# Nanobody substitutions against the putative toxin RelE1

The target is the putative toxin RelE1 from Nitrosotenuis: MFEVNAKNSVLKFIKKTDSKTRQRLKDIIITLKDNPVPARIYDVANLKGFDSTYRLRIGSLRLVYDVFWVDKKILLHKIETRESVYESM

The starting nanobody, numbered sequentially along its chain, is: DVQLVESGGGLVQPGGSLRLSCAASGRSFSDYSMGWFRQAPGKEREFVVAINPGGRTLDAVSLEGRFTISRDNAKNTVYLQINSLRPEDTAVYYCASVRGSVSNPELWELLIAYWGQGTLVTVSS

Backbone model:
């Protein structure tokens, strides 16, 4: 089972978002702890150009996270909108 | 389902010590991180300390190490030892559980699966 942490930007998003989105994030994080790449349940794929960084779609949002396979750790990196994909690097 | 029952609260003098217990019912206790939160009158509930399934602890920095968590998987029980008690430690103390490991106190608040009903600790001279 994977240990989960989050960057401050993700924590701030969780505090500010609506209760429906917060519940979806909770369910996703619970799933990631058992299966870091839950492709059968969620729209998840590697982030372009990265081997151990993934993006997971949450409606109009994307969760970007890093998986440290050897240490069995997950870092929730950021949450971004679809519009920011062209500007995000 | 899991039920959590806290006990051991009471009235203590400043500088004293107190040991709280949390008995858990249900299966897979050893798969859960166990944690303590507290809520003082008129304040928001805050994280105190947690222990993961492997025995690693996560402490709130502001509490200066006066709070020690331990677990007994054979008895499905988690303990909170509170030392050098201060009047500001007066609060209802809640036991909580999260499946697996979480290394961030703010994620703990999101991911809690079960809450206890609380036990009151009063620190007064």
């Amino acid at each position: 089972m994977f240990e989960v942490n989050a960057k401050n930007s993700v924590l701030k998003f969780i505090k500010k978002t609506d209760s429906k989105t917060r519940q979806r994030l909770k369910d996703i994080i619970i799933t990631l702890k058992d299966n870091p790449v839950p492709a059968r349940i969620y729209d998840v794929a590697n982030l372009k150009g990265f081997d151990s960084t993934y993006r997971l779609r949450i409606g109009s949002l994307r969760l970007v996270y890093d998986v440290f396979w050897v240490d069995k750790k997950i870092l929730l990196h950021k949450i971004e909108t679809r519009e920011s994909v062209y500007e995000s690097m | 389902d899991v039920q959590l029952v806290e006990s051991g609260g009471g009235l203590v003098q400043p500088g004293g010590s107190l040991r709280l217990s949390c008995a858990a019912s249900g299966r897979s206790f050893s798969d859960y991180s166990m944690g303590w939160f507290r809520q003082a009158p008129g304040k928001e509930r805050e994280f105190v300390v947690a222990i993961n399934p492997g025995g690693r602890t996560l402490d709130a920095v502001s509490l200066e190490g006066r709070f020690t968590i331990s677990r007994d998987n054979a008895k499905n029980t988690v303990y909170l030892q509170i030392n050098s008690l201060r009047p500001e430690d007066t609060a209802v103390y809640y036991c909580a559980s999260v499946r697996g490991s979480v290394s961030n106190p703010e994620l703990w608040e999101l991911l809690i699966a079960y809450w206890g009903q609380g036990t009151l600790v009063t620190v007064s001279s």

Every structure and outcome here is a computer prediction, and no binding has been measured.

1. The first candidate has aspartate in place of Asn104 and proline in place of Leu111, both in the binder's CDR3 loop. Asn104 hydrogen-bonds to target Asn5 and touches Leu11, while Leu111 rests on target Lys26 and Ile29. The pair produces much weaker predicted binding, with no reliable placement on the target. Proline may distort the loop, though the new charge could also be responsible. The starting design remains the parent sequence, which changes only when a candidate beats it.

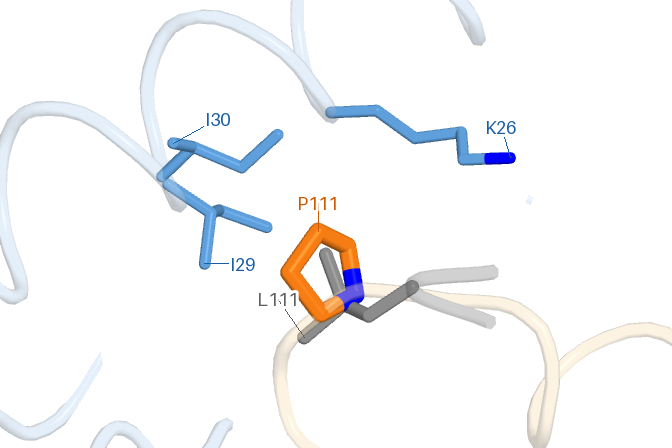
Proline in place of Leu111 near target Lys26, Ile29 and Ile30, with the old side chain gray, the new one orange and target residues blue. The close-ups each come from a single predicted structure, whose polar contacts are dashed; the text goes by what most predictions agree on, which may be fewer bonds.

2. Serine goes in place of both Arg56, a CDR2 residue salt-bridged to target Glu3, and Asn104, the partner of target Asn5 and Leu11. Versus the parent sequence, this candidate is predicted to bind about equally well. The salt bridge disappears, Ser104 only grazes its neighbors, and binder Ser101 trades a backbone hydrogen bond with target Val4 for one with Lys33. Neither original side chain appears essential.

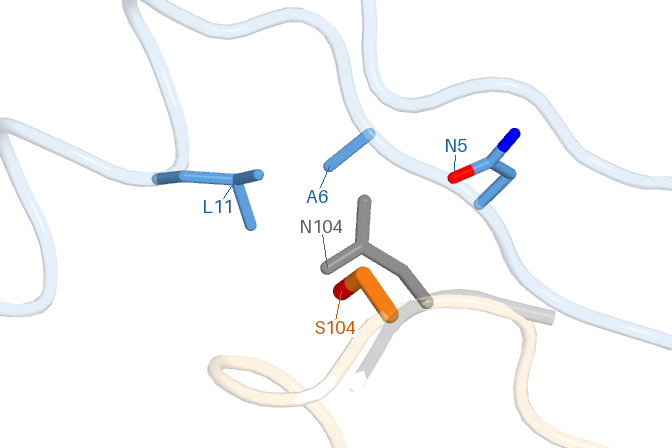
Serine in place of Asn104, with target Asn5, Ala6 and Leu11.

3. Alanine goes in place of Gly100, which brushes target Met1 and Lys33, and in place of Leu111, which lies against target Lys26 and Ile29. The computed verdict is a large loss, and the complex has no dependable arrangement. Shortening the leucine probably removes useful hydrophobic contact, but the loop may also need glycine's flexibility.

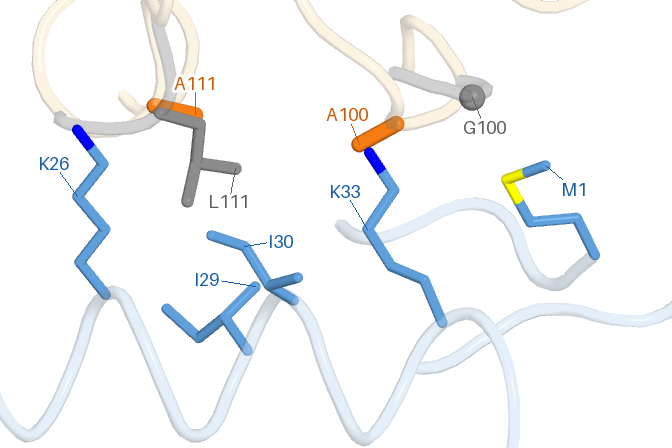
Alanines in place of Gly100 and Leu111, overlaid on the earlier design's pose, with target Met1, Lys26, Ile29, Ile30 and Lys33.

4. This candidate has glutamate in place of Asp31, a CDR1 residue with no lasting target contact, and tryptophan in place of Leu107. That CDR3 leucine nestles among target Val4, Asn5, Ala6 and Leu11. Predicted binding decreases sharply, leaving no trustworthy pose. Tryptophan is the likelier cause, since its broad, rigid rings may not fit where leucine does.

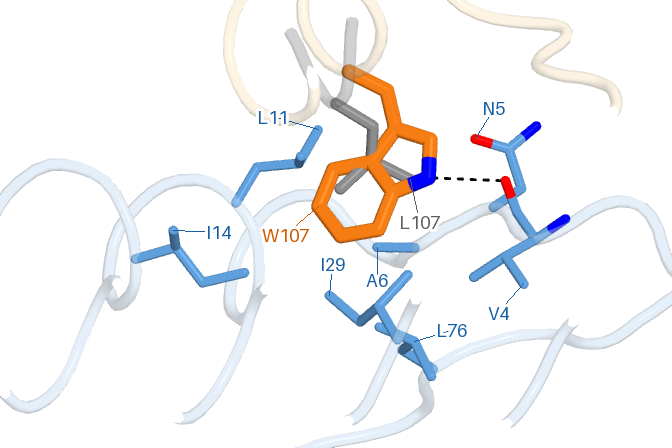
Tryptophan in place of Leu107, with target residues including Val4, Asn5, Ala6 and Leu11.

5. Next come isoleucine in place of Asp31, which stands clear of the target, and aspartate in place of Leu110, a CDR3 residue lying against target Ile14, Arg22 and Lys26. The result is a far worse binder in the model, with no settled position. Arginine and lysine might seem to invite an acid, but their long stems are greasy, and together with Ile14 they probably suit a hydrophobic partner.

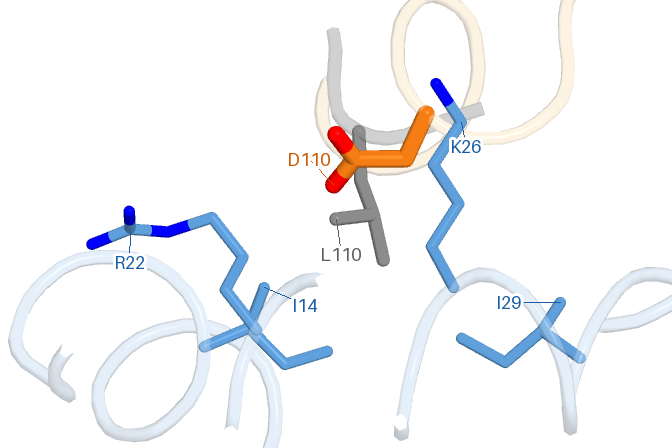
Aspartate in place of Leu110, with target Ile14, Arg22, Lys26 and Ile29.

6. Tyrosine goes in place of Ser101, which touches target Glu3 and bonds backbone to backbone with Val4. Aspartate goes in place of Leu111, the neighbor of target Lys26 and Ile29. The candidate is predicted to underperform the parent sequence. Tyr101 still touches Glu3 and Asp111 forms a salt bridge with target Lys33, but binder residues 101 and 103 both lose their backbone pairing with Val4. The new charge pair apparently cannot make up for that and the missing leucine.

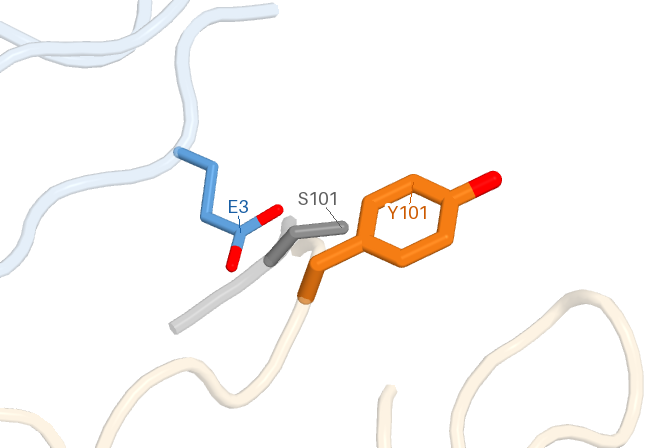
Tyrosine in place of Ser101, with target Glu3.

7. Serine goes in place of Asp31, which has no regular target partner, and in place of Asn104, which contacts target Asn5 and Leu11. These substitutions leave predicted binding essentially unaltered. Ser31 stays clear of the target and Ser104 only skims Leu11, while binder Ser101 gains a backbone hydrogen bond to target Lys33. As in candidate 2, the asparagine's hydrogen bond seems dispensable.

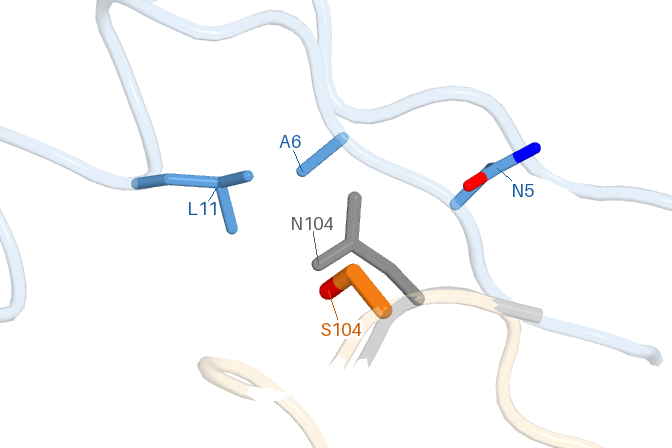
Serine in place of Asn104, beside target Asn5, Ala6 and Leu11.

8. Phenylalanine goes in place of Leu107, which sits against target Val4, Asn5, Ala6 and Leu11. Isoleucine goes in place of Leu110, which meets target Ile14, Arg22 and Lys26. Compared with the parent sequence, the candidate is expected to bind far worse, and its placement is uncertain. Both new residues are hydrophobic, so shape probably matters at one or both sites: phenylalanine is larger and flatter, and isoleucine branches closer to the backbone.

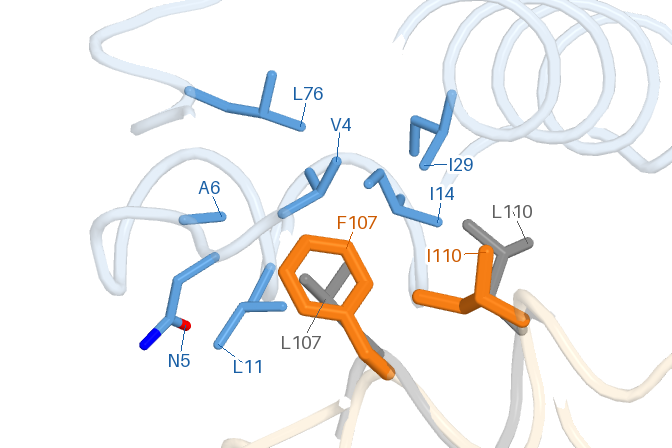
Phenylalanine in place of Leu107 and isoleucine in place of Leu110, with target residues including Val4, Leu11, Ile14 and Ile29.

9. Tyrosine goes in place of both Arg56, the salt-bridge partner of target Glu3, and Leu107, which lies between target Leu11 and the strand carrying Val4. The prediction is a large loss, with no convincing complex. Candidate 2 tolerates losing Arg56, so suspicion falls on yet another aromatic ring at position 107.

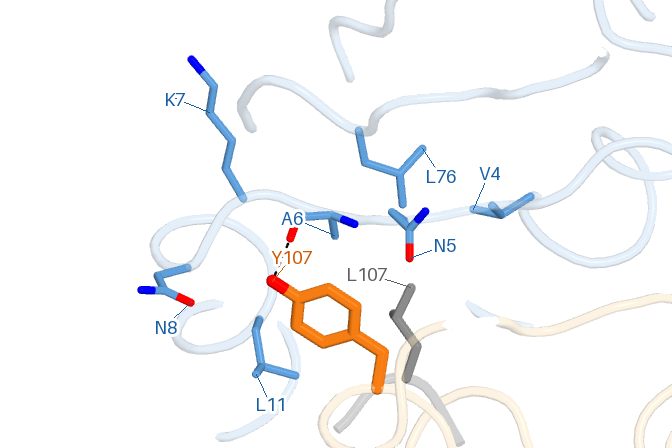
Tyrosine in place of Leu107, with target residues including Val4, Asn5, Ala6 and Leu11.

10. Methionine goes in place of Arg99, which touches target Met1, makes a backbone hydrogen bond to Lys33 and forms a salt bridge with Asp34. Tryptophan goes in place of Glu106, which touches target Leu11 and pairs with Lys15. Modelled binding decreases. The new CDR3 residues keep the Met1, Lys33 and Leu11 contacts, but neither carries a charge. The lost salt bridges are a plausible cause, although their separate contributions are unknown.

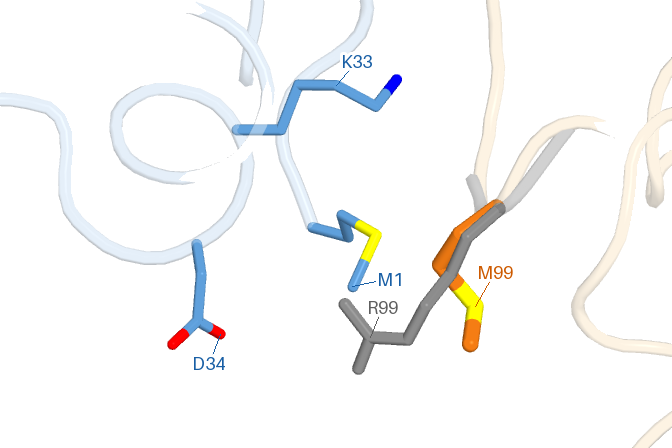
Methionine in place of Arg99, with target Met1, Lys33 and Asp34.

11. Phenylalanine goes in place of Ser101, which contacts target Glu3 and the backbone of Val4. Leucine goes in place of Ile112, a CDR3 residue that just reaches target Lys26. This makes a worse predicted binder. Leu112 is equally peripheral, while Phe101 keeps the Glu3 contact but loses the Val4 hydrogen bond. As with tyrosine, a bulky side chain may pull the backbone out of alignment.

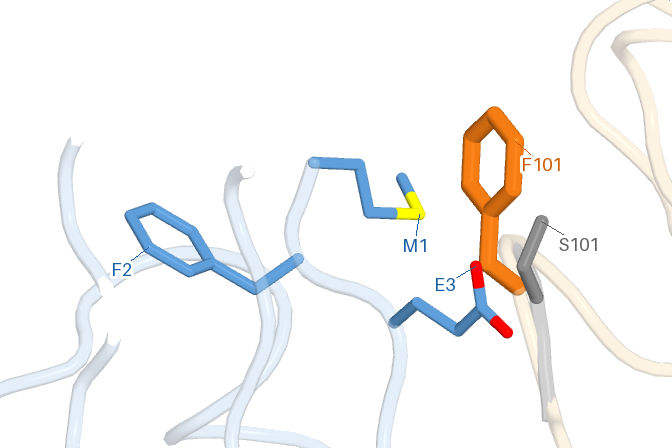
Phenylalanine in place of Ser101, with target Met1, Phe2 and Glu3.

12. Alanine goes in place of Ser103, which hydrogen-bonds to target Glu3, Val4 and Asn5. Valine goes in place of Asn104, which bonds to target Asn5 and touches Leu11. The candidate is predicted to outperform the parent sequence and becomes the new parent. The side-chain hydrogen bonds vanish, yet Ala103 keeps the backbone pairing with Val4 and lies against Glu3 and Asn5, while Val104 rests on Leu11. Polar groups must shed water to bind, so nonpolar contact may be the better bargain here, though neither substitution can be credited alone.

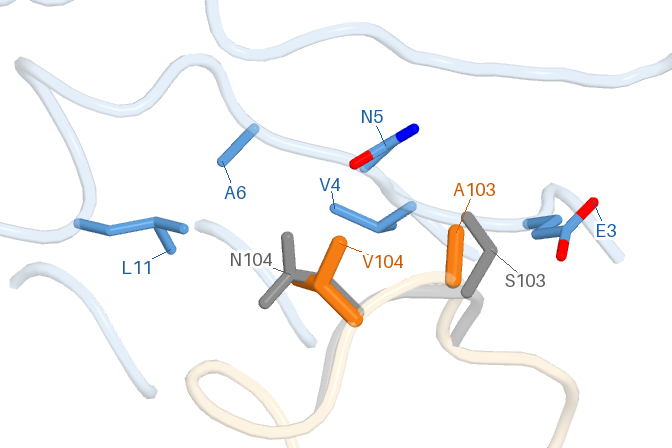
Alanine in place of Ser103 and valine in place of Asn104, with target Glu3, Val4, Asn5, Ala6 and Leu11.

13. Aspartate goes in place of Ala103, which lies along target Glu3, Val4 and Asn5. Phenylalanine goes in place of Leu107, now touching target Val4, Asn5 and Leu11. Together they produce much weaker predicted binding, in a different pose. Asp103 pairs with target Lys15, and Phe107 moves to target Ile14, Arg22, Leu25, Lys26 and Ile29. Repulsion from Glu3, a poorly fitting ring, or both may drive the loop off the strand.

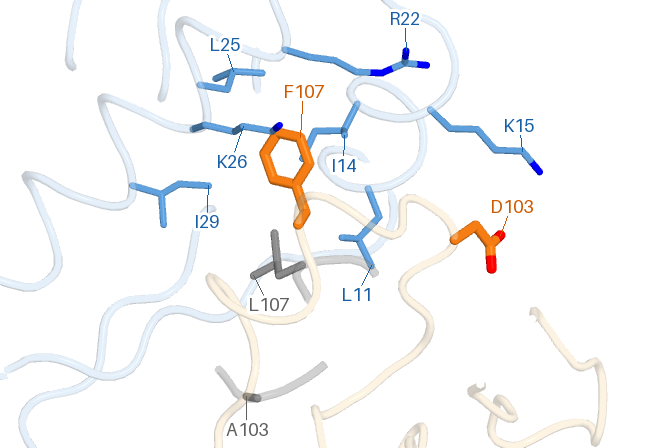
Aspartate in place of Ala103 and phenylalanine in place of Leu107, with target residues including Ile14, Lys15, Arg22, Leu25 and Ile29.

14. Asparagine goes in place of Leu107, beside target Val4, Asn5 and Leu11, and isoleucine in place of Leu111, beside target Lys26 and Ile29. Against the parent sequence, this candidate binds far worse in the model and has no reliable docking position. Asparagine is close to leucine in size but polar, which probably suits this greasy patch poorly. Isoleucine's different branching may contribute too.

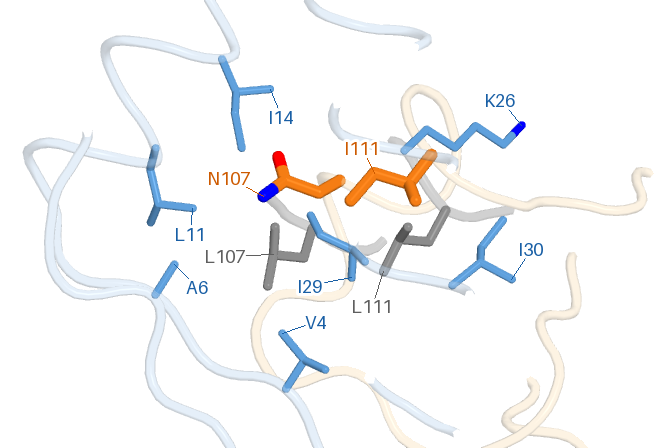
Asparagine in place of Leu107 and isoleucine in place of Leu111, overlaid on the earlier design's pose, with target residues including Val4, Leu11, Lys26 and Ile29.

15. Tyrosine goes in place of Arg56, which now sits near the like charge of target Lys73, and in place of Val102, which lightly touches target Glu3, Val4 and Lys33. The computed verdict is no appreciable change. Tyr56 makes no lasting contact and Tyr102 settles against Val4, while binder Arg99 loses its backbone bond to target Lys33 and sits near that positive charge. Position 102 seems to have room for a ring, with any gains and losses cancelling.

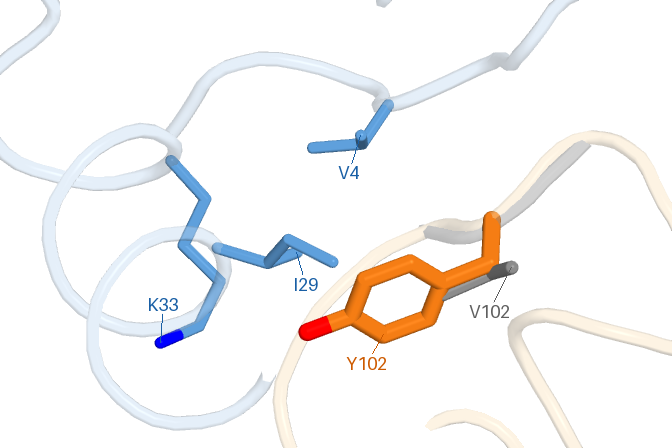
Tyrosine in place of Val102, with target Val4, Ile29 and Lys33.

16. Serine returns in place of Ala103, alongside target Glu3, Val4 and Asn5, and proline goes in place of Val104, which touches target Leu11. Predicted binding decreases. Ser103 regains a hydrogen bond to Glu3 and keeps the Val4 pairing, while Pro104 touches Asn5 and Leu11. These contacts do not explain the decline, which may reflect proline's rigidity or the cost of burying a hydroxyl.

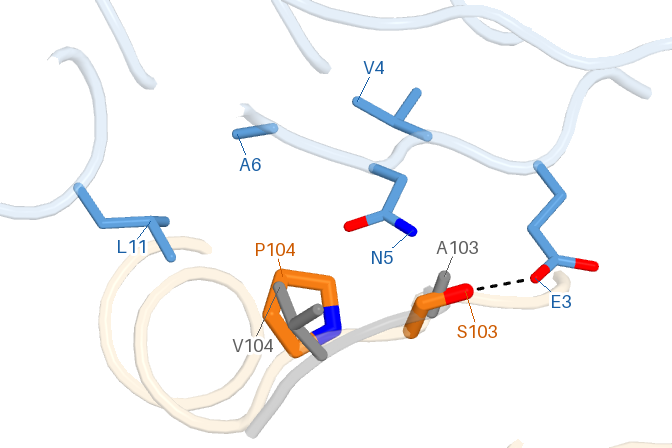
Serine in place of Ala103 and proline in place of Val104, with target Glu3, Val4, Asn5, Ala6 and Leu11.

17. Methionine goes in place of Arg99, which contacts target Met1, Lys33 and Asp34. Glutamate goes in place of Ser101, which touches target Glu3 and makes backbone hydrogen bonds with Val4 and Lys33. The outcome is a worse predicted binder. Met99 retains only Met1, and Glu101 loses the Val4 bond while bringing a negative charge close to Glu3. Both changes plausibly hurt, echoing the earlier losses at these positions.

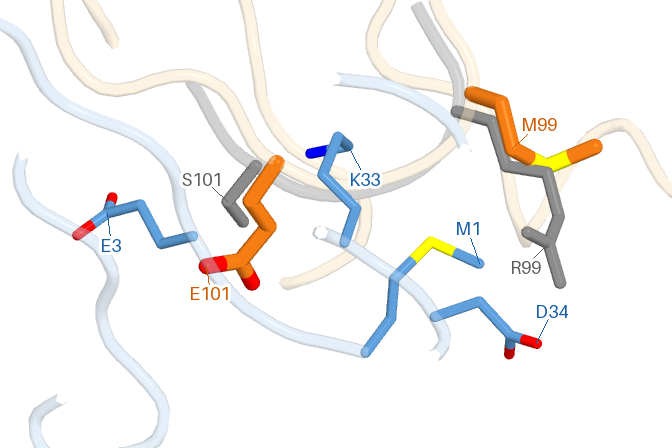
Methionine in place of Arg99 and glutamate in place of Ser101, with target Met1, Glu3, Lys33 and Asp34.

18. Threonine goes in place of Ser28, a CDR1 residue without steady target contact, and alanine in place of Ile112, which grazes target Lys26. The candidate is predicted to outperform the parent sequence and is kept. Thr28 stays clear of the target, Ala112 still only grazes Lys26, and binder Leu107 loses its contact with target Asn5. The contacts offer no explanation for the gain.

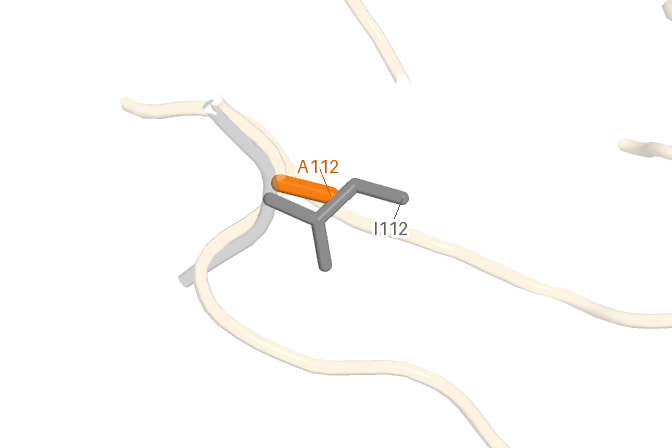
Alanine in place of Ile112, with no target residue close enough to be drawn.

Candidate 18 is the best design overall, carrying Thr28, Ala103, Val104 and Ala112. It is predicted to bind far better than the starting nanobody, although its modelled interface is only moderately confident.

Its sequence is: DVQLVESGGGLVQPGGSLRLSCAASGRTFSDYSMGWFRQAPGKEREFVVAINPGGRTLDAVSLEGRFTISRDNAKNTVYLQINSLRPEDTAVYYCASVRGSVAVPELWELLAAYWGQGTLVTVSS

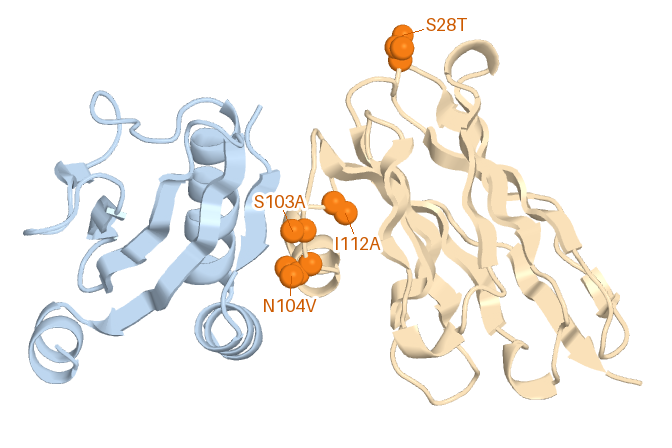
The whole final complex, with the target pale blue, the binder pale orange and the side chains that differ from the start as orange spheres.

The predictions favor a binder whose CDR3 pairs with the target strand around Val4 and lays leucines across the neighboring helices. Binder Leu107 covers target Val4 and Leu11, Leu110 meets Ile14, Arg22 and Lys26, and Leu111 rests on Lys26 and Ile29. Every candidate that alters one of these leucines fares worse, even with another hydrophobic residue, although each carries a second substitution.

Along the strand, the predictions favor small residues at binder positions 101 and 103 that preserve backbone hydrogen bonds with target Val4: serine at 101, and alanine at 103 together with valine at 104 against target Leu11. They also favor keeping binder Arg99 opposite target Asp34, and give no reason to replace Glu106 beside target Leu11. Binder positions 31, 56 and 102 look more forgiving. The changes to avoid, as far as these paired substitutions show, are aromatic rings at 101 or 107, acids near target Glu3, polar or charged replacements for the leucines, and proline at 104 or 111.